The target is mitochondrial glutaredoxin-2 from Rotaria, or possibly one domain of it. Its site spans helices, strands and loops, with hydrophobic side chains lying among charged ones.

Target sequence: MNAINFQISNNDKRTLINATIIIFRNVFRRITLSANVASSISSNDVLVDKVQQLINNHKVIIFSKTFCPYCIKAKEILGRYKLHDYKIVELDEIPNGNEYQNILEKIIDAKTVPRIFIDGKCIGGCDDTLILHRNGDLEKILKQINTI

The binder, a 125-residue nanobody, starts as: QVQLVESGGGSVQAGGSLRLSCAASGKTLNIQIMGWFRQAPGKEREGVAALRVLGGSTYYADSVKGRFTVSLDNAKNTVYLQMNSLKPEDTALYYCAAARENTLDALDPSNYDYWGQGTQVTVSA

Predicted structure:
Amino acid sequence: MNAINFQISNNDKRTLINATIIIFRNVFRRITLSANVASSISSNDVLVDKVQQLINNHKVIIFSKTFCPYCIKAKEILGRYKLHDYKIVELDEIPNGNEYQNILEKIIDAKTVPRIFIDGKCIGGCDDTLILHRNGDLEKILKQINTI
Amino acid sequence: QVQLVESGGGSVQAGGSLRLSCAASGKTLNIQIMGWFRQAPGKEREGVAALRVLGGSTYYADSVKGRFTVSLDNAKNTVYLQMNSLKPEDTALYYCAAARENTLDALDPSNYDYWGQGTQVTVSA
Repeated sequence: MNAINFQISNNDKRTLINATIIIFRNVFRRITLSANVASSISSNDVLVDKVQQLINNHKVIIFSKTFCPYCIKAKEILGRYKLHDYKIVELDEIPNGNEYQNILEKIIDAKTVPRIFIDGKCIGGCDDTLILHRNGDLEKILKQINTI
Repeated sequence: QVQLVESGGGSVQAGGSLRLSCAASGKTLNIQIMGWFRQAPGKEREGVAALRVLGGSTYYADSVKGRFTVSLDNAKNTVYLQMNSLKPEDTALYYCAAARENTLDALDPSNYDYWGQGTQVTVSA
């Protein structure tokens, strides 16, 4: 009787320790998800929030480089619409422009410029903008969100 | 990194209706077009209907125009195919698909990056 109880007692201690760790990890994860939005900000997390806010706070936004031929063409296409809420971010003219591209790659799987968002949704790059322009969908989108 | 899950398939008599659903999850911000495709036994996969996520432009194969309607619930990331006046020739495995890039031909399956596993639609005479 005592040998069985002794072996069960040792296994019970390991099981209790592991269950306590699992319970603590699960409870801590639920609590810290709320808190971590505010308290675990690193410099990269701050920039992720900034990029996300830029995307959400402008009806039309382009991430661009001033000398990129595709960026110039995309801005020329968009410029034909006389947009009311249009943000241009020239990544070669800001600090951390390369980090902006790395963040864009993480959120939409696309790193290249130009990168265009309308109403918080990525429409793609220059070729995508041109296709939407040619087929009349770009004008339809811009009217629907009241930016023209 | 996008998952597509179809539902709503089944068996129906000719003249009946079915509504297919496709729920998209994952990194859906870069999805430009959602489409429905079908493949009958011994035939090639063909485009049925498609919708551009921004702007809502729709495209239909001639064989389904006026009978089928594609729509999108953006809040749920879910595309629907309402199929009315079904015919035996509509019998096929129906696939939901998503494209990351815009194209002038939204009914060409080669332009699509992500595919669901399909849902069977069977229309009896």

Numbering runs sequentially along each chain, not by an antibody scheme. On the target, keep track of the Ile108–Ala110 stretch, the Lys121–Gly124 strand, and the helical surfaces around Asp128 and Asp137. None of these binders has been made or tested; all structures and binding effects are predictions. Each step edits the reference, the best design so far, which at first is the starting nanobody.

Step 1. Incorporating Lys27Arg/Thr28Trp is predicted to reduce affinity. In CDR1, Lys27 hydrogen-bonds to the backbone of target Lys106 and forms a salt bridge with Asp109, while Thr28 only grazes target Lys121. The variant cannot be placed reliably, and neither edit can be blamed alone.

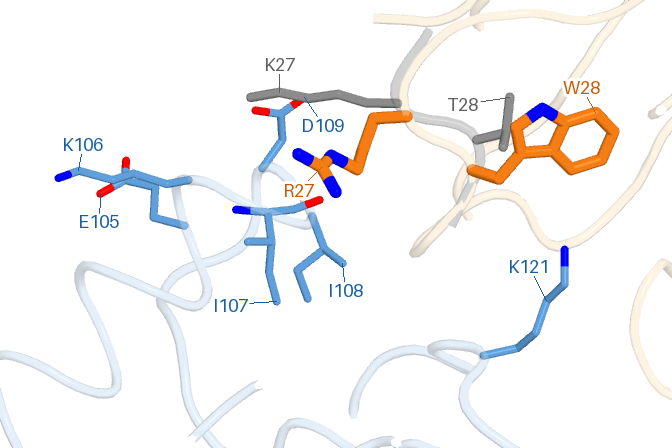
Lys27Arg/Thr28Trp overlaid on the earlier pose, with old side chains gray, new ones orange, and target residues, including Lys106, Asp109 and Lys121, blue. Each close-up shows one of several predicted models, with close polar atoms joined by dashes; some don't hold up in repeat predictions, and the text doesn't count them.

Step 2. With Asn30Gly installed, the nanobody is expected to be an inferior binder. Asn30 of CDR1 rests against target Ile108 and hydrogen-bonds to its backbone. Glycine has no side chain to do either, which may explain why no dependable pose emerges.

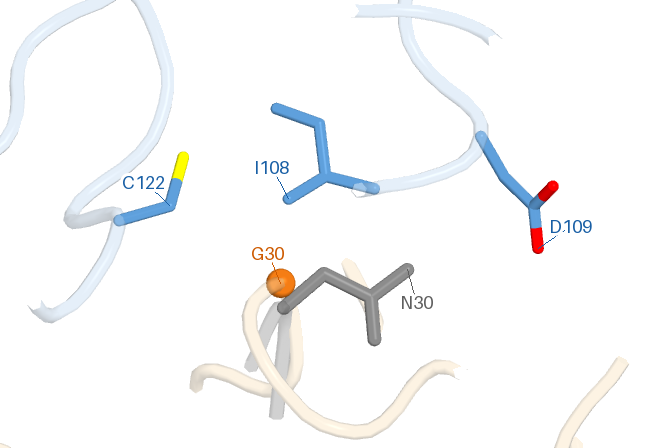
Asn30Gly beside target Ile108, Asp109 and Cys122.

Step 3. Leu29Tyr/Arg52Ile/Leu54Ile leaves predicted binding about unchanged. The pose shifts, and Tyr29 reaches target Ile107 as well as Ile108. In CDR2, Ile54 keeps leucine's contacts with target Lys121, Ile123 and Ile141, but Ile52 gives up arginine's salt bridge to Asp137. Gains and losses may cancel, and the reference stays.

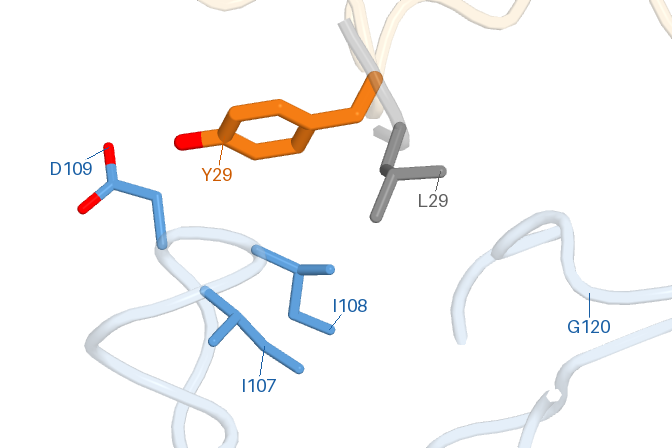
Leu29Tyr beside target Ile107 and Ile108.

Step 4. Asn102Leu is flagged as probably looser than the reference in the model. Asn102 of CDR3 hydrogen-bonds to target Asp128 through both backbone and side chain, and lies against Ile131 and Leu132. The leucine variant has no trustworthy pose, suggesting that this design relies on a polar link to Asp128.

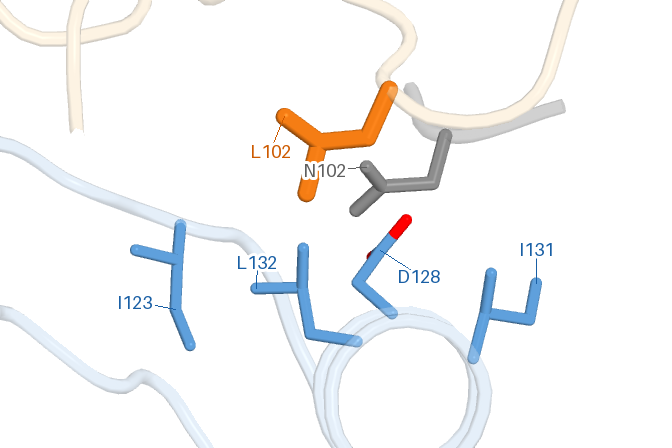
Asn102Leu beside target Asp128, Ile131 and Leu132.

Step 5. The edit is Ser57Tyr, and it is predicted to underperform the reference. Ser57 of CDR2 hydrogen-bonds to target Asp137. Tyrosine carries its hydroxyl much farther out and may not fit, though the variant's placement is too uncertain to tell.

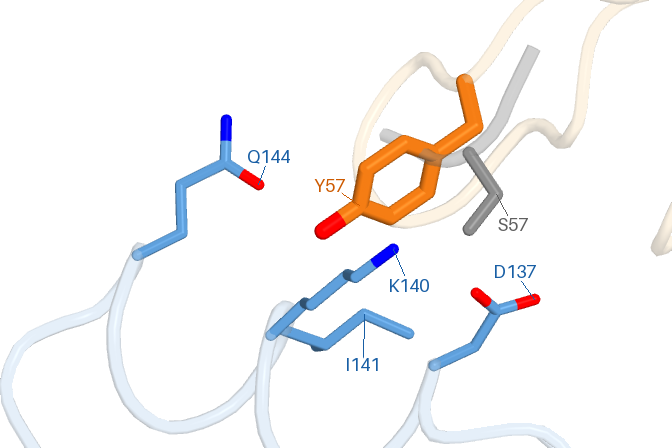
Ser57Tyr beside target Asp137 and Lys140.

Step 6. Between the reference and the Asn102Tyr variant, the better predicted binder is the reference. Like leucine, tyrosine replaces the amide that bonds to target Asp128, and again no convincing complex results. A ring with a hydroxyl is apparently no substitute.

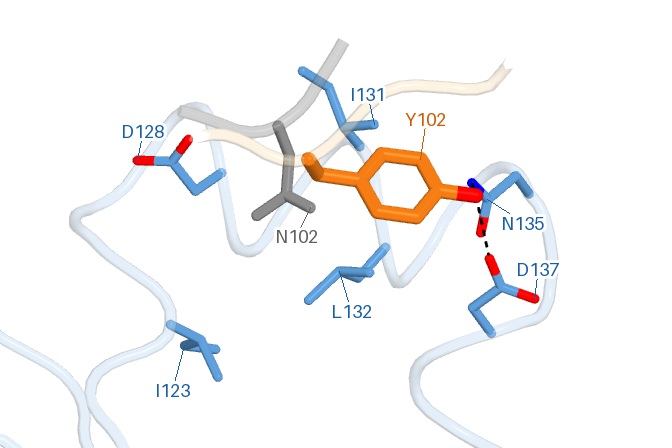
Asn102Tyr beside target Asp128, Ile131 and Leu132.

Step 7. Incorporating Gln32Asn is predicted to boost affinity. The shorter CDR1 amide keeps the hydrogen bond to the backbone of target Cys122 but stops leaning on Ile123. The pose shifts: binder Leu54 meets target Ile118, and the Gly55 backbone bonds to target Gln144, while Ser57 and Asn102 lose their hydrogen bonds to the target. The benefit plausibly comes from this reseating. The variant becomes the reference.

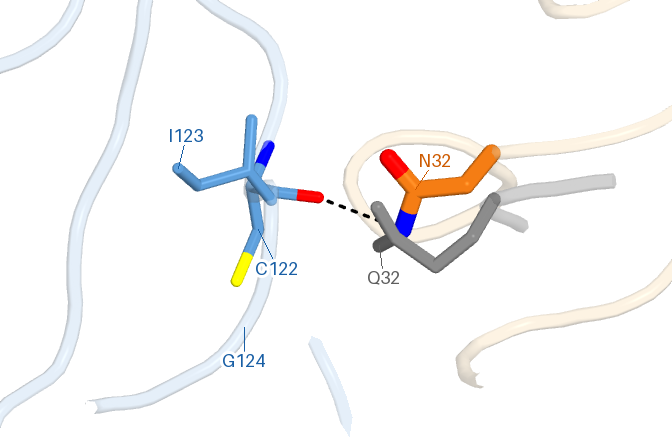
Gln32Asn beside target Cys122, Ile123 and Gly124.

Step 8. With Arg52Ile installed, the nanobody is expected to bind less well. Isoleucine cannot replace the salt bridge from Arg52 to target Asp137, and the model settles on no clear pose. The charge pair seems useful when nothing else compensates.

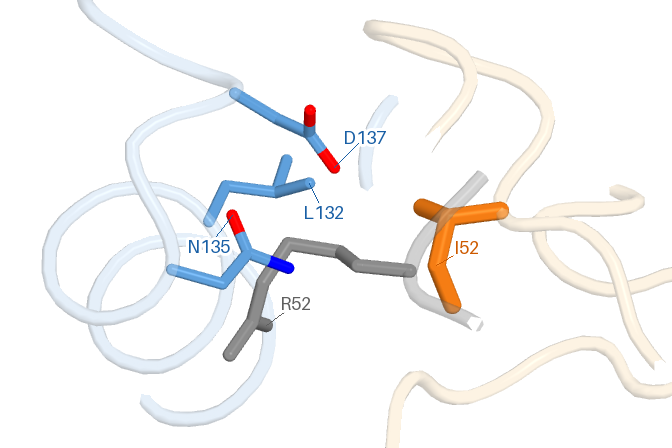
Arg52Ile beside target Leu132, Asn135 and Asp137.

Step 9. Asn30Trp/Glu101Asn strengthens predicted binding. Position 30 trades its contacts with target Ile108 for broad packing across Ala110, Cys122, Ile123 and Gly124. In CDR3, Glu101 holds a negative charge near target Asp128, whereas Asn101 is neutral and makes no lasting contact. Added packing and relieved repulsion could each help, and both edits are carried forward.

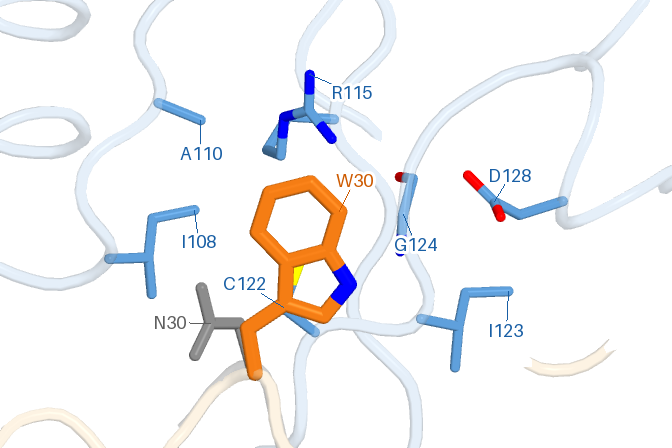
Asn30Trp beside target Ala110, Cys122, Ile123 and Gly124.

Step 10. Gly55Ala is flagged as probably tighter than the reference in the model. Glycine at this CDR2 position offers only a backbone hydrogen bond to target Gln144. Alanine keeps it, adds another to Lys140, and nestles against Asp137 and Ile141, so its methyl probably fills a small gap. Binder Asn102 also gains contact with target Ile131. The edit is kept.

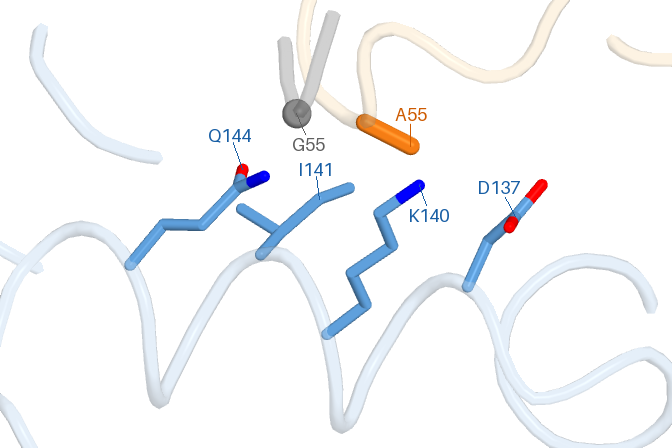
Gly55Ala beside target Asp137, Lys140, Ile141 and Gln144.

Step 11. The edit is Asp113Lys, and it is predicted to roughly match the reference. Neither residue at this CDR3 position steadily touches the target. Elsewhere, binder Trp30 and Thr103 gain packing, while Asn32 loses its hold on target Ile123 and Arg52 its salt bridge. With no net benefit, the edit is dropped.

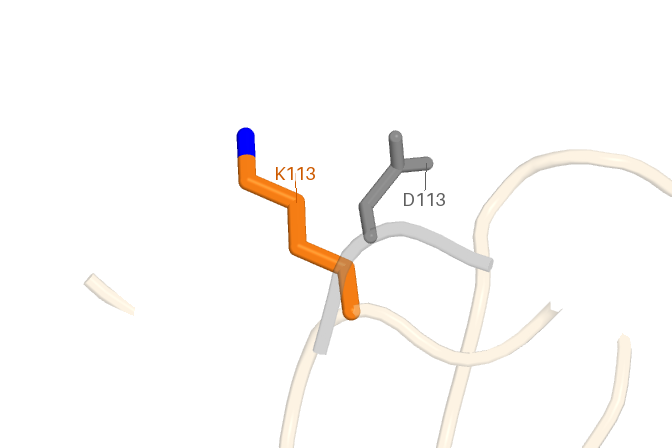
Asp113Lys, with no target residue near enough to draw.

Step 12. Between the reference and the Trp30Gly variant, the better predicted binder is the reference, by far. Trp30 now covers target Ile108, Ala110, Arg115, Cys122 and Gly124, whereas glycine merely brushes Ile108 and Cys122. Binder Leu29, Ala55 and Asn102 also lose contacts, although Lys27 gains some. The indole appears to anchor the wider interface.

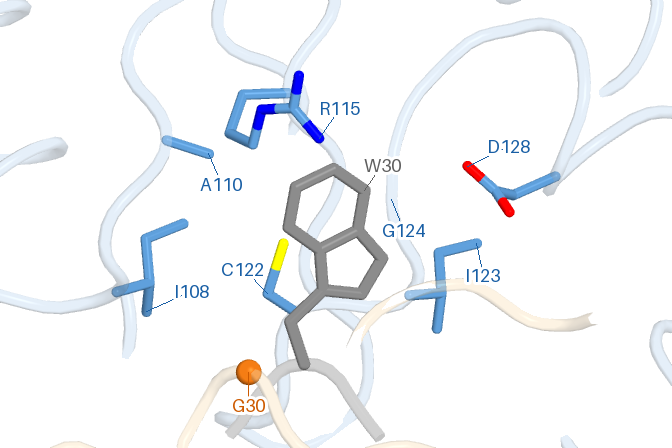
Trp30Gly beside target Ile108, Ala110, Arg115 and Cys122.

Step 13. Incorporating Asn102Leu into the current reference is predicted to reduce affinity. Here Asn102 has a backbone hydrogen bond to target Asp128 and touches Ile131 and Leu132. Leucine touches Asp128 and Leu132 without that bond, and binder Asn32 and Ser57 lose contacts too. Extra hydrophobicity alone seems not to repay these losses.

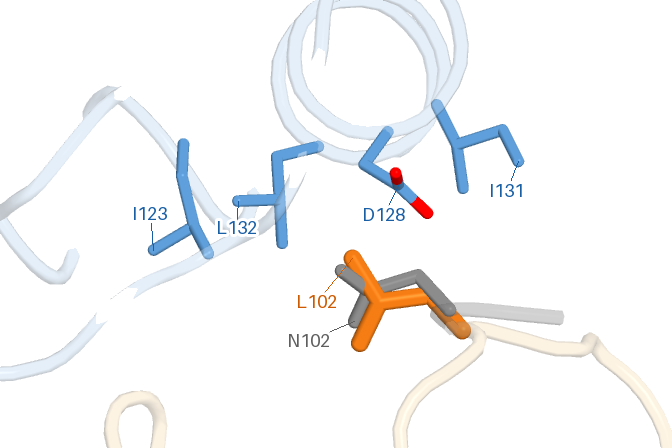
Asn102Leu beside target Ile123, Asp128, Ile131 and Leu132.

Step 14. With Trp30Phe installed, the nanobody is expected to be a far inferior binder. Of the target patch that tryptophan covers, phenylalanine reaches only Ile108, and CDR1 neighbours Lys27, Leu29 and Asn32 lose contacts. Being aromatic is apparently not enough; the indole's size and shape probably matter.

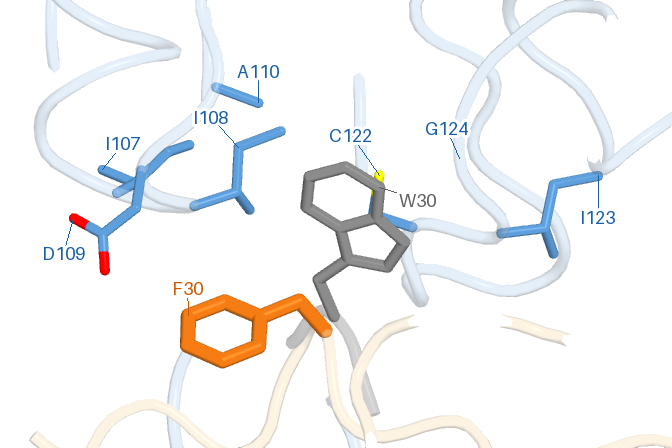
Trp30Phe beside target Ile108, Ala110 and Cys122.

Step 15. Arg52Ile/Asn101Arg/Asn102Leu strengthens predicted binding. Ile52 forfeits the salt bridge to target Asp137 and makes only glancing contact. Where Asn101 scarcely reaches target Asp128, Arg101 lies against it and forms a salt bridge. Leu102 retains the backbone bond to Asp128 and the contacts with Ile131 and Leu132, and adds packing against Asp128.

Arg52Ile and Asn102Leu each fare worse alone, so the new charge pair may be what makes them acceptable. Asn101Arg is never tried by itself, however, and the credit belongs to the set. All three edits enter the reference.

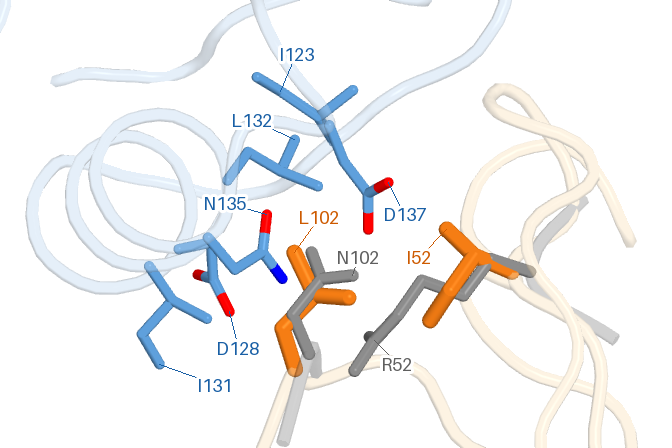
Asn102Leu and Arg52Ile beside target Asp128, Ile131, Leu132 and Asp137.

Step 16. Ser57Thr is flagged as probably indistinguishable from the reference in the model. Threonine preserves serine's hydrogen bond to target Asp137 and adds one to Lys140, but binder Leu102 loses its bond and packing with target Asp128. These changes may offset each other, and serine stays.

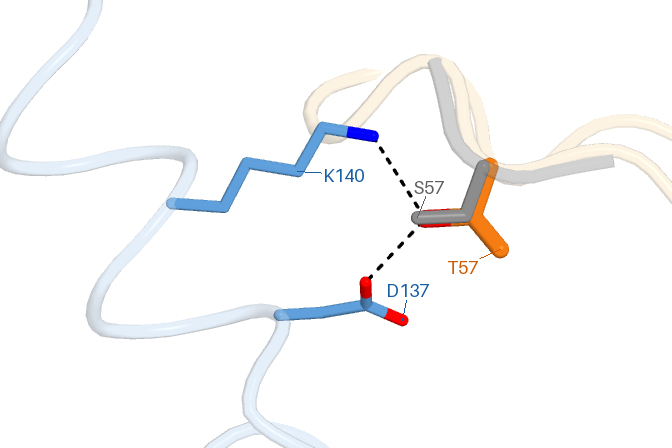
Ser57Thr beside target Asp137 and Lys140.

Step 17. The edits are Ser57Thr/Ala99Ser, and together they are predicted to roughly match the reference. Thr57 again bonds to target Asp137 and Lys140, while binder Leu102 loses its packing against Asp128. Position 99 in CDR3 makes no persistent target contact as either residue. Neither edit is kept.

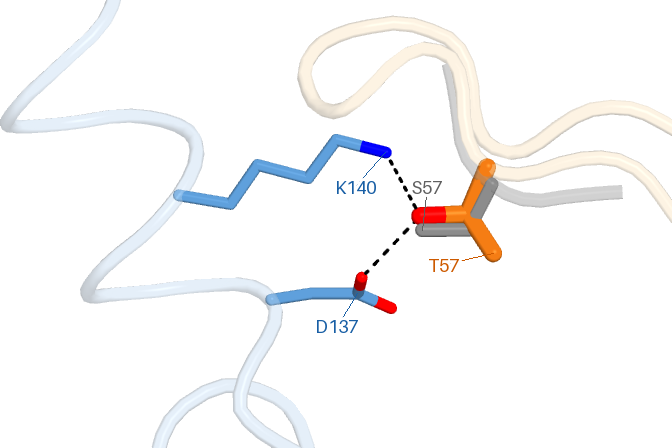
Ser57Thr, from the paired edit, beside target Asp137 and Lys140.

The best design overall is that of step 15, predicted to bind far better than the start. It carries Asn30Trp/Gln32Asn/Arg52Ile/Gly55Ala/Glu101Arg/Asn102Leu.

Final sequence: QVQLVESGGGSVQAGGSLRLSCAASGKTLWINIMGWFRQAPGKEREGVAALIVLAGSTYYADSVKGRFTVSLDNAKNTVYLQMNSLKPEDTALYYCAAARRLTLDALDPSNYDYWGQGTQVTVSA

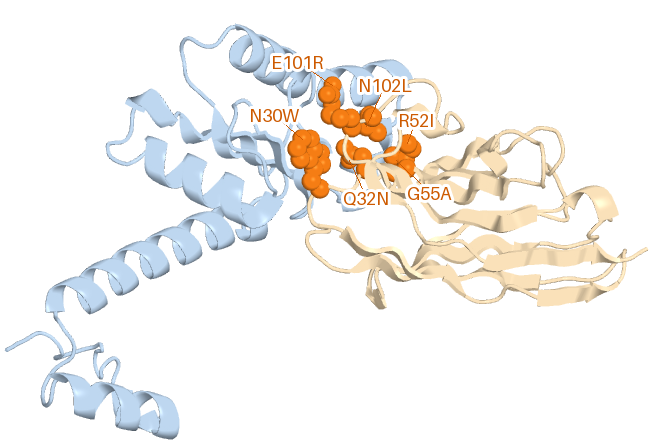
The final complex, with the target pale blue, the binder pale orange, and side chains that differ from the start as orange spheres.

What does this target want from a binder? In CDR1, the predictions most clearly favor tryptophan at 30, spanning target Ile108, Ala110 and the Cys122–Gly124 strand. They prefer the shorter amide, asparagine, at 32, bonded to that strand's backbone. Alongside, Lys27 pairs with target Asp109 and Leu29 rests on Ile108.

In CDR2, they favor alanine over glycine at 55, against target Asp137 and Ile141, and a small hydroxyl residue at 57, where serine and threonine do about equally well. An aliphatic residue at 54 covers target Lys121 and Ile141. In CDR3, the favored combination sets a positive Arg101 against target Asp128, with Leu102 over Ile131 and Leu132.

The predictions argue against shrinking Trp30, placing tyrosine at 57 or 102, introducing Lys27Arg/Thr28Trp, and probably leaving a negative charge at 101. They also disfavor Arg52Ile or Asn102Leu alone: these edits appear in an improved design only together and with Arg101, so each must be judged in the company it keeps.